A lysine stood amid a run of leucines on the target's helical surface, its long side chain offering both a greasy stem and a charged tip. The target was a periplasmic heavy metal sensor from Salinimicrobium catena, and its partner was a 71-residue minibinder. Every structure and verdict here came from computation, with no laboratory assay behind it.

The target sequence: MKPTKKLKLIFFTLFTLFTGSMAFSQAVGQPEPTRDLEMQVGREVARWEDELSLRAKQAALMERKYIEFALKREEVLKTDIPQETKIKQLVALKLQETRDMRDILTGPQYERYLELLEAEADE

The starting binder: DDDDDDDFSEDDVDVITKKVLAVKKAIKAALADDGGDGDGDDDDDDRLLRILLRHLSVIVAVFLRRRARRQ

Computed backbone of the complex, before any changes:
């Protein structure tokens, strides 16, 4: 008996757990992106595509991450909590977003990404 | 220093948060010169947080680049 059905079940179960976590987050408190947000993220990713010479897959993944984190930032901004706590949560989100780019970009692209972000402060 | 340092810690978040709070204080002081105290009005707080988010990208990038260069 080949393990093909069991392997498909295990893979499906792992995939469901991963996507289920994302769906659970969206169903519980993450709003759907607005058209303005999607357009803003699209323009920002297009700039990165030019600056970093992104491939189509990289640009698509980066866009999904930017939308995900933009929604998370909007939820923090809307929450009735002290501003210092908001800032701490926003810092954590930005760190997570920037670290996730390391999984999408090549090493040289990621170094350039950080370099360009830092250069904005010096200009 | 540990090799498994590809994630941030609570100390990293706190260091960056202090830098962001310093930027917030500077922006609020500049806005107060224009005749507004920024007394916690929701619109002013929301605009200030959006400005801070722009600076946050820079602050985080500087932090991560300095950390990478020291490894």
């Amino acid at each position: 008996m080949k393990p093909t059905k069991k392997l498909k079940l295990i893979f499906f179960t792992l995939f469901t757990l991963f996507t289920g976590s994302m769906a659970f987050s969206q169903a519980v408190g993450q709003p759907e992106p607005t058209r303005d947000l999607e357009m803003q993220v699209g323009r920002e990713v297009a700039r990165w595509e030019d600056e970093l010479s992104l491939r189509a897959k990289q640009a698509a993944l980066m866009e999904r991450k930017y939308i995900e984190f933009a929604l998370k930032r909007e939820e923090v901004l809307k929450t009735d909590i002290p501003q210092e706590t908001k800032i701490k949560q926003l810092v954590a989100l930005k760190l997570q977003e920037t670290r996730d780019m390391r999984d999408i970009l090549t090493g040289p692209q990621y170094e350039r990404y950080l370099e360009l972000l830092e250069a904005e402060a010096d200009e | 220093d540990d090799d498994d340092d590809d994630d941030f810690s609570e100390d990293d978040v706190d260091v960056i948060t202090k830098k962001v709070l310093a930027v917030k204080k500077a922006i609020k002081a500049a806005l107060a010169d224009d005749g507004g105290d920024g007394d916690g009005d929701d619109d002013d707080d929301d605009r200030l947080l959006r400005i801070l988010l722009r600076h946050l990208s820079v602050i985080v990038a500087v932090f991560l680049r300095r950390r990478a260069r020291r490894q």

That lysine was Lys94. Beside it, target residues Ile87, Leu90, Val91 and Leu95 formed a hydrophobic strip, flanked by charges such as Glu84, Lys88 and Glu118. The binder met this surface with two helices and an N-terminal loop. All mutations were in the binder, and each mutant was compared with the parent sequence, the best design up to that point. Residues numbered 73 and above belong to the target.

## Positions 16 and 53

Isoleucine 16 to phenylalanine, with leucine 53 to methionine, gave a large predicted loss. Ile16 had rested on Val91 and Leu95 from the first helix, and Leu53 on Arg73 and Leu90 from the second. The mutant could not be placed reliably, so crowding by the ring was only a guess.

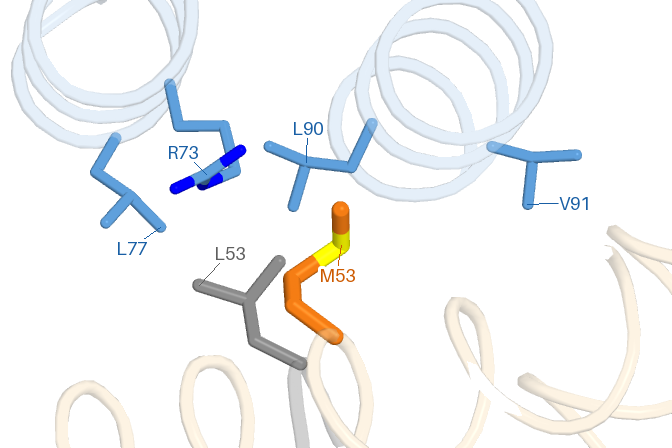
Leucine 53 to methionine, overlaid on the parent's pose near Arg73 and Leu90, with the old side chain gray, the new one orange and target residues blue. Here and below, any dashes link polar atoms that lie close in one sampled model; a bond that most other predictions lack is treated as absent in the text.

## Positions 16 and 56

Isoleucine 16 to valine and leucine 56 to isoleucine were together computed to be favorable, and this mutant became the parent sequence. Val16 kept Val91 but let go of Leu95, while Ile56 kept Val91 and Lys94 but left Leu90. These beta-branched side chains may have fitted more comfortably around Val91, though the contacts alone did not explain the gain.

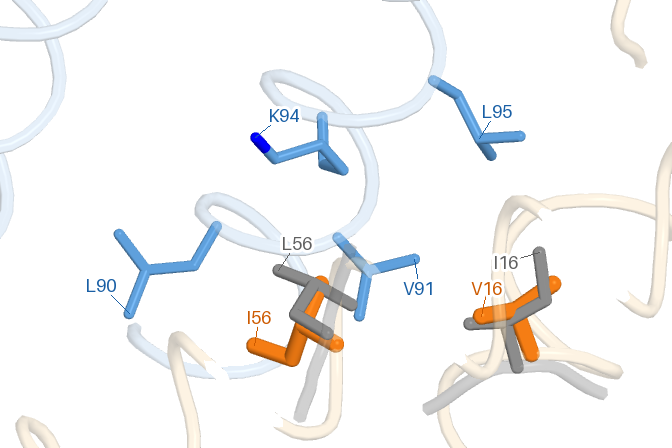
Leucine 56 to isoleucine and isoleucine 16 to valine, beside target Leu90, Val91, Lys94 and Leu95.

## Positions 60 and 65

With valine 60 to glutamine and arginine 65 to asparagine, predicted affinity was far lower. In the second helix, Val60 had lain against Lys94 and Leu95, while Arg65 touched Leu114 and Glu115 and formed a salt bridge with Glu118. No dependable pose emerged. Either a polar amide on the greasy strip or the loss of a long cation could have been responsible.

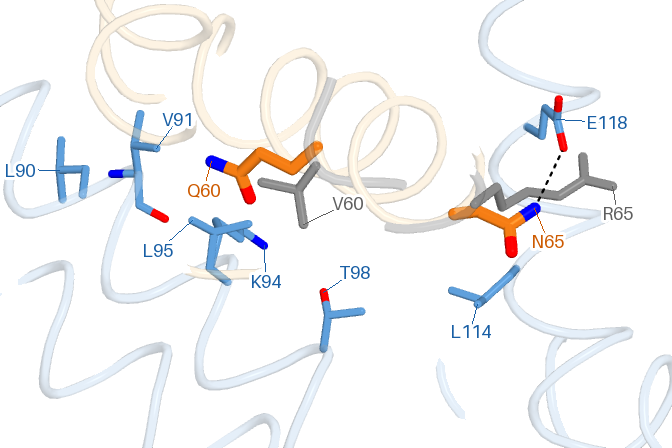
Valine 60 to glutamine and arginine 65 to asparagine, near target Lys94, Leu95, Leu114 and Glu118.

## Positions 10 and 57

Glutamate 10 to leucine and serine 57 to threonine left predicted affinity about level. Position 10 gave up its salt bridge with Lys88, and the binder's Asp6 lost one with Arg102. Thr57 stayed on Lys94 and also reached Leu117. These changes may have offset one another, and the parent stayed.

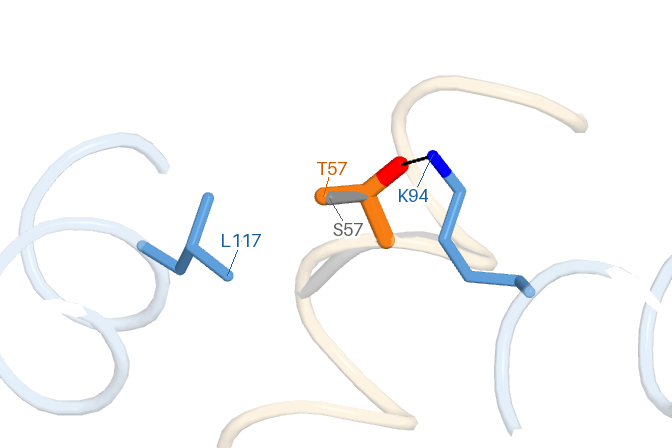
Serine 57 to threonine, with target Lys94 and Leu117.

## Positions 24, 49, 56 and 61

A mutant combining lysine 24 to arginine, leucine 49 to aspartate, isoleucine 56 to valine and alanine 61 to phenylalanine scored far below the parent. Lys24 had hydrogen-bonded to Gln83; Leu49 had touched Leu77, Gln83 and Ile87; Ile56 had met Val91 and Lys94; and Ala61 had sat against Leu117. The new pose was uncertain, but a charge in the greasy site at 49 and a ring in alanine's place were plausible culprits.

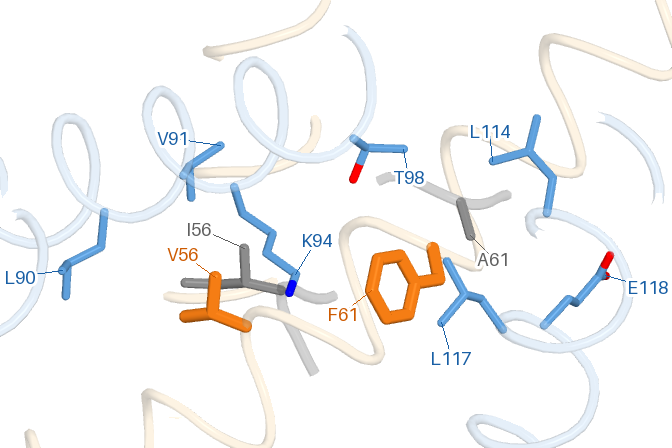
Alanine 61 to phenylalanine and isoleucine 56 to valine, near target Val91, Lys94, Leu114 and Leu117.

## Positions 8 and 62

Phenylalanine 8 to isoleucine, paired with valine 62 to alanine, brought a predicted gain, and both were carried forward. In the loop, Ile8 lay on Leu95 and Arg99 just as the ring had, and Ala62 still met Glu118. Smaller side chains sufficed, but the unchanged partners left the improvement unexplained.

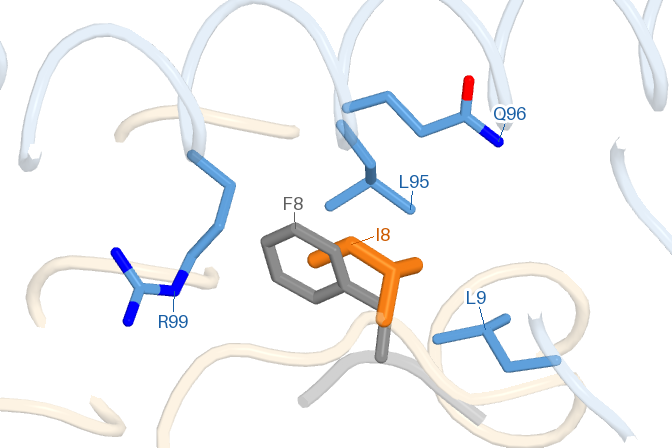
Phenylalanine 8 to isoleucine near target Leu95, Gln96 and Arg99, with the old binder overlaid on the new pose.

## Positions 2, 57, 60 and 67

Aspartate 2 to glutamine, serine 57 to glycine, valine 60 to glutamate and arginine 67 to valine were computed to be strongly unfavorable, leaving no trustworthy pose. Asp2 and Arg67 had lacked stable partners, whereas Ser57 had touched Lys94, and Val60 had covered Lys94, Leu95 and Thr98. Burying a carboxylate there was probably costly, and glycine may have loosened the helix.

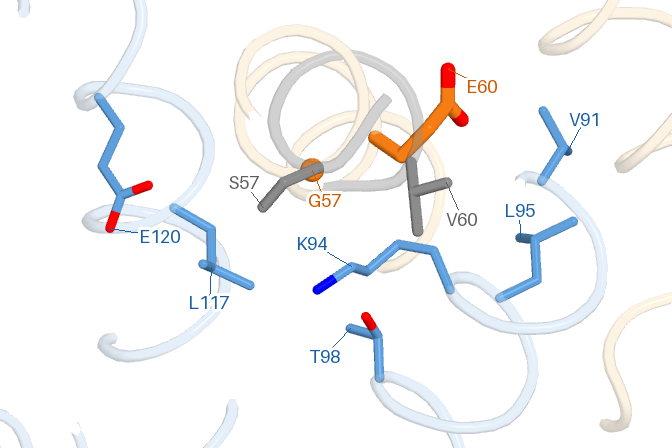
Valine 60 to glutamate and serine 57 to glycine, overlaid on the parent's pose near target Lys94, Leu95 and Thr98.

## Positions 7, 18, 23 and 63

Aspartate 7 to glutamate, lysine 18 to glycine, valine 23 to leucine and phenylalanine 63 to histidine made little predicted difference. Either acid at 7 only grazed Arg99, and positions 18 and 23 never engaged the target consistently. His63 lost the contact that phenylalanine had made with Leu95, suggesting that it was dispensable.

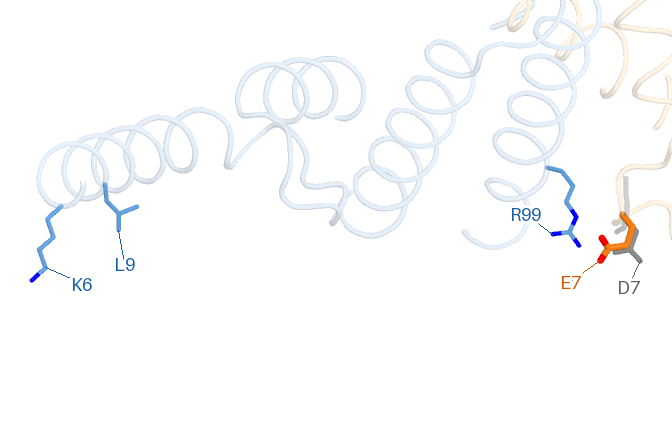
Aspartate 7 to glutamate, with the target's Lys6, Leu9 and Arg99.

## Positions 31 and 37

Leucine 31 to phenylalanine and aspartate 37 to leucine scored level with the parent. Neither position, one in the first helix and one in the following loop, held on to the target before or after, so the added hydrophobic surface apparently had nothing to meet.

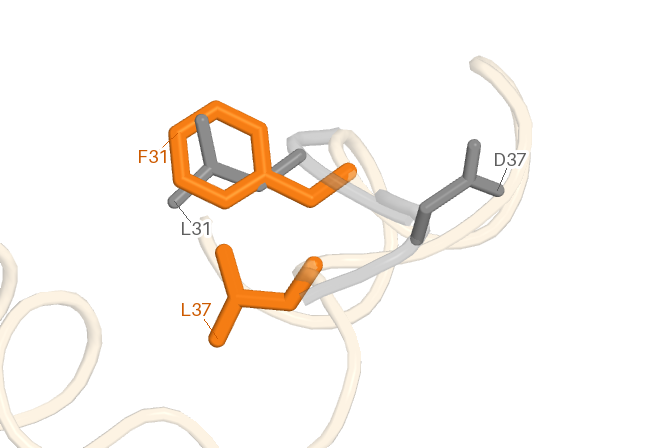
Leucine 31 to phenylalanine and aspartate 37 to leucine, with no target residue near enough to draw.

## Positions 54, 56, 62 and 67

Arginine 54 to threonine, isoleucine 56 to leucine, alanine 62 to glutamate and arginine 67 to proline produced a predicted loss. Leu56 kept the same partners, and the binder's Leu53 gained Leu77, but position 54 lost its faint touch on Glu120. Glu62 put a negative charge beside Glu118, a likely source of repulsion. Pro67, though not engaging the target, may have disturbed the helix.

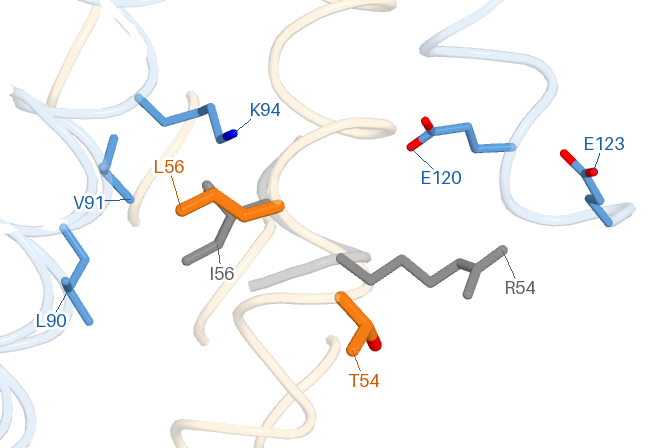
Isoleucine 56 to leucine and arginine 54 to threonine, near target Leu90, Val91, Lys94 and Glu120.

## Positions 20 and 58

Predicted affinity was lower for valine 20 to phenylalanine with valine 58 to phenylalanine. The rings kept the valines' partners: Ile87 and Val91 for position 20, Glu118 and Ala121 for 58. Nearby, the binder's Leu21 left Glu84 and Leu52 left Ile87, while Lys24 gained Ile87 and Ser57 traded packing on Lys94 for a hydrogen bond. The extra bulk seemed to have shifted the fit.

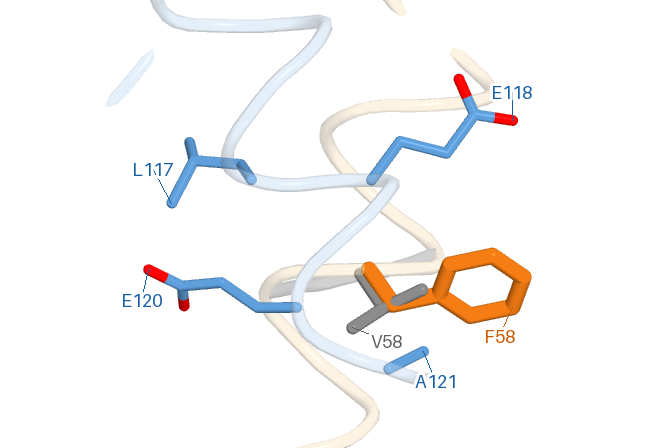
Valine 58 to phenylalanine, near target Leu117, Glu118 and Ala121.

## Positions 21 and 65

Leucine 21 to valine and arginine 65 to lysine were computed to be roughly neutral. The shorter Val21 withdrew from Glu84 and only brushed Ile87. Lys65 lost Leu114 but formed salt bridges with both Glu115 and Glu118, suggesting that either cation could serve this acidic patch.

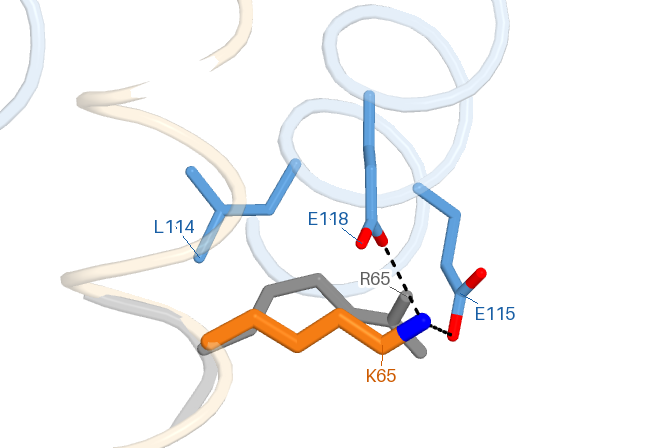
Arginine 65 to lysine, with target Leu114, Glu115 and Glu118.

## Positions 1, 62, 63 and 64

Aspartate 1 to glutamate, alanine 62 to valine, phenylalanine 63 to tyrosine and leucine 64 to tyrosine left the prediction essentially unchanged. Position 1 remained free, 62 stayed on Glu118, and 63 on Leu95. Tyr64 preserved leucine's contacts with Leu95, Thr98 and Leu114 and added a hydrogen bond to the Leu95 backbone. This end of the helix apparently had room for a ring, without any net benefit.

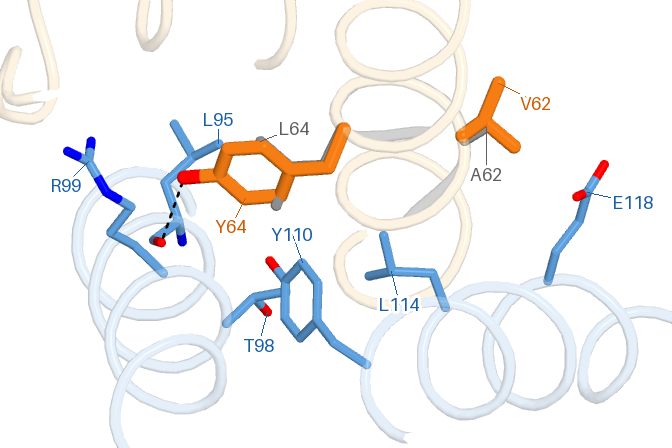
Leucine 64 to tyrosine and alanine 62 to valine, near target Leu95, Thr98, Leu114 and Glu118.

## Positions 1, 45, 49 and 57

Aspartate 1 to valine, aspartate 45 to threonine, leucine 49 to valine and serine 57 to phenylalanine scored below the parent. Positions 1 and 45 remained peripheral. Val49 kept Leu77 and Gln83 but fell short of Lys86 and Ile87, and Phe57 found nothing beyond Lys94. The binder's Val20 also lost Val91, and Val60 lost Thr98, so thinner packing was a reasonable explanation.

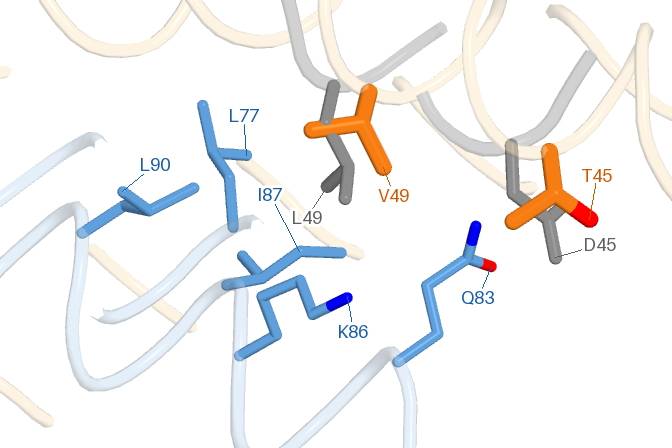
Leucine 49 to valine and aspartate 45 to threonine, near target Leu77, Gln83, Lys86 and Ile87.

## Positions 52 and 53

Leucine 52 to phenylalanine with leucine 53 to glycine was computed to be unfavorable. These second-helix leucines had covered Ile87 and Leu90, respectively, and neither replacement maintained a contact. Glycine had no side chain to offer, and the ring presumably could not settle where leucine had.

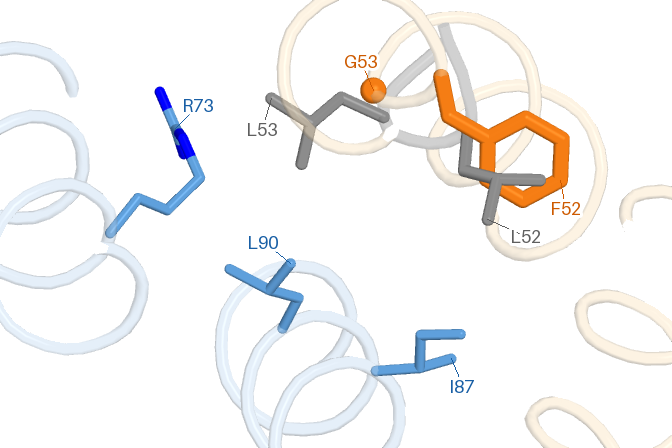
Leucine 53 to glycine and leucine 52 to phenylalanine, near target Arg73, Ile87 and Leu90.

## Positions 1, 6, 10 and 24

For aspartate 1 to serine, aspartate 6 to tyrosine, glutamate 10 to glutamine and lysine 24 to arginine, predicted affinity was higher, giving a new parent sequence. Ser1 stayed free, and Gln10 came just within reach of Lys88. Tyr6 lay against Arg99 and Arg102, replacing a backbone hydrogen bond to the former and a salt bridge to the latter.

Arg24 kept the hydrogen bond to Gln83, gained packing on Glu84 and Ile87, and formed a salt bridge with Glu84. Its longer reach may have helped, though no mutation was isolated. The same arginine had appeared in an earlier large predicted loss, which now seemed more attributable to its companions.

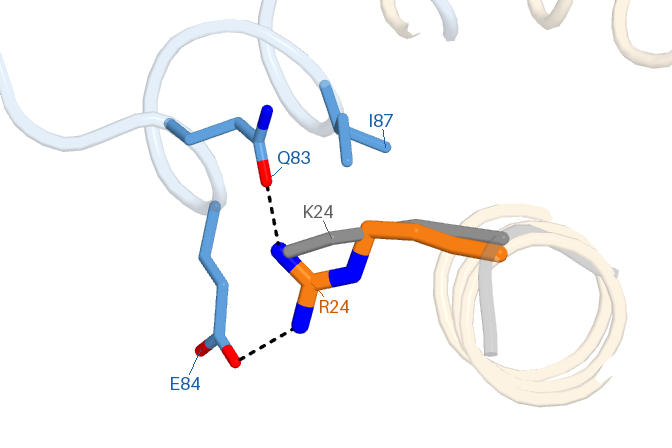
Lysine 24 to arginine, with target Gln83, Glu84 and Ile87.

## Positions 53 and 57

Leucine 53 to tyrosine and serine 57 to tryptophan caused a large predicted loss. Tyr53 abandoned Leu90 to lean on and hydrogen-bond with Arg73, while Trp57 remained on Lys94. The binder's Asp45 drew closer to Gln83, but Arg24 lost its packing on Glu84 and Ile87, and Arg50 its salt bridge with Glu74. The large rings may have levered the binder out of position.

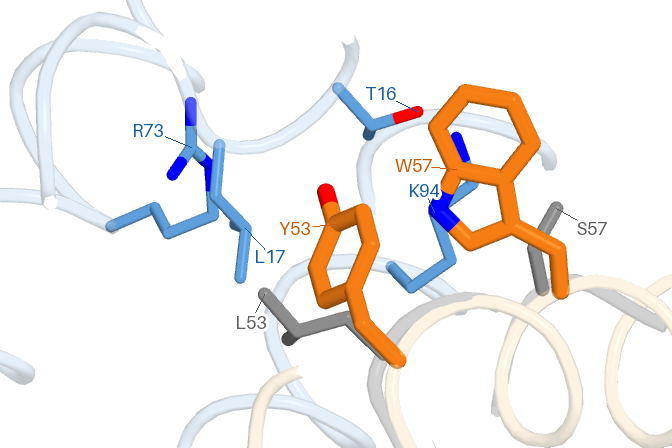
Leucine 53 to tyrosine and serine 57 to tryptophan near target Arg73 and Lys94, with the old binder overlaid on the new pose.

## Positions 14, 45, 48 and 60

Aspartate 14 to leucine, aspartate 45 to methionine, leucine 48 to proline and valine 60 to alanine lowered predicted affinity. Leu14 still touched Lys88 but could not form the salt bridge. Met45 skimmed Gln83 as aspartate had, while Pro48 lost its own slight contact there. Ala60 kept Leu95 but no longer reached Lys94 or Thr98, and the binder's Val16 gained Leu95 as Phe63 left it. The lost charge pair, reduced packing or helix-breaking proline could each have contributed.

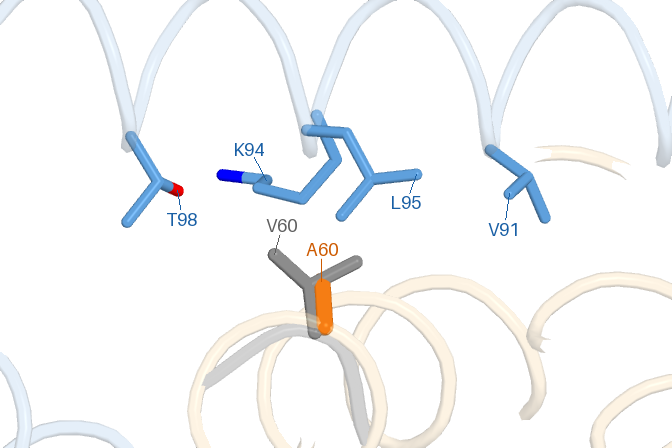
Valine 60 to alanine, near target Val91, Lys94, Leu95 and Thr98.

## Positions 37 and 57

Aspartate 37 to leucine with serine 57 to proline scored about the same as the parent. Leu37 stayed clear of the target, and Pro57 still touched Lys94, a surprising tolerance within a helix. Binder gains, including Val16 on Leu95 and Leu53 on Leu77, may have balanced losses such as Tyr6 on Arg102 and the Arg24 hydrogen bond to Gln83.

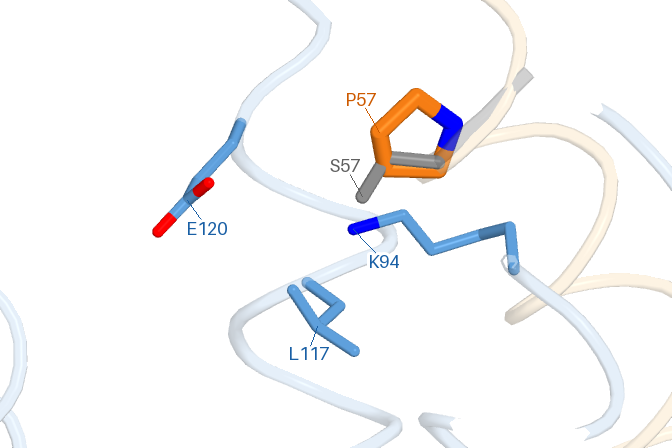
Serine 57 to proline, with target Lys94, Leu117 and Glu120.

## What the predictions favored

The best design carried Ser1, Tyr6, Ile8, Gln10, Val16, Arg24, Ile56 and Ala62. It scored far above the starting binder, with a confidently modelled interface.

Its sequence: SDDDDYDISQDDVDVVTKKVLAVRKAIKAALADDGGDGDGDDDDDDRLLRILLRHISVIVAAFLRRRARRQ

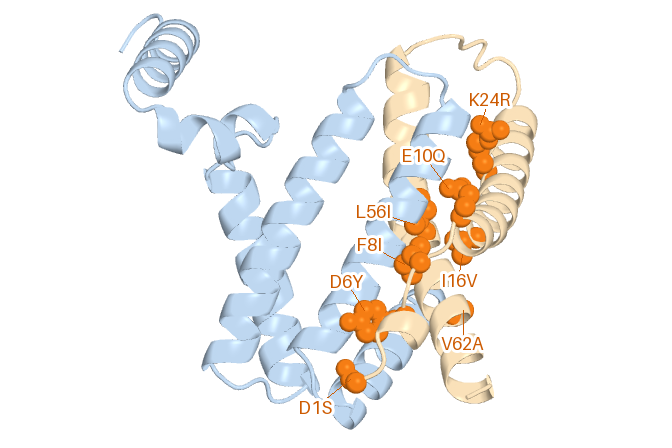
The final complex, with the target pale blue, the binder pale orange and side chains differing from the start as orange spheres.

Mutations came in groups, so preferences at single positions remained inferences. The predictions favored moderately sized aliphatic side chains along the target's hydrophobic strip: binder Val16 and Val20 by Val91, Leu49 and Leu52 by Ile87, Leu53 on Leu90, and Ile56 and Val60 against Lys94. Compact residues suited position 57 and the neighboring 58, 61 and 62.

Around that core, they favored complementary charges: Asp14 for the target's Lys88, Arg24 for Glu84, and arginine or lysine at 65 for Glu118. In the loop, binder Tyr6 and Ile8 lay along the target's Arg99.

The changes to avoid were those that accompanied predicted losses: rings at binder positions 16, 20, 52, 53, 57, 58 or 61, polar or shortened side chains at 49 and 60, glycine at 53 or 57, and an acid facing the target's Glu118.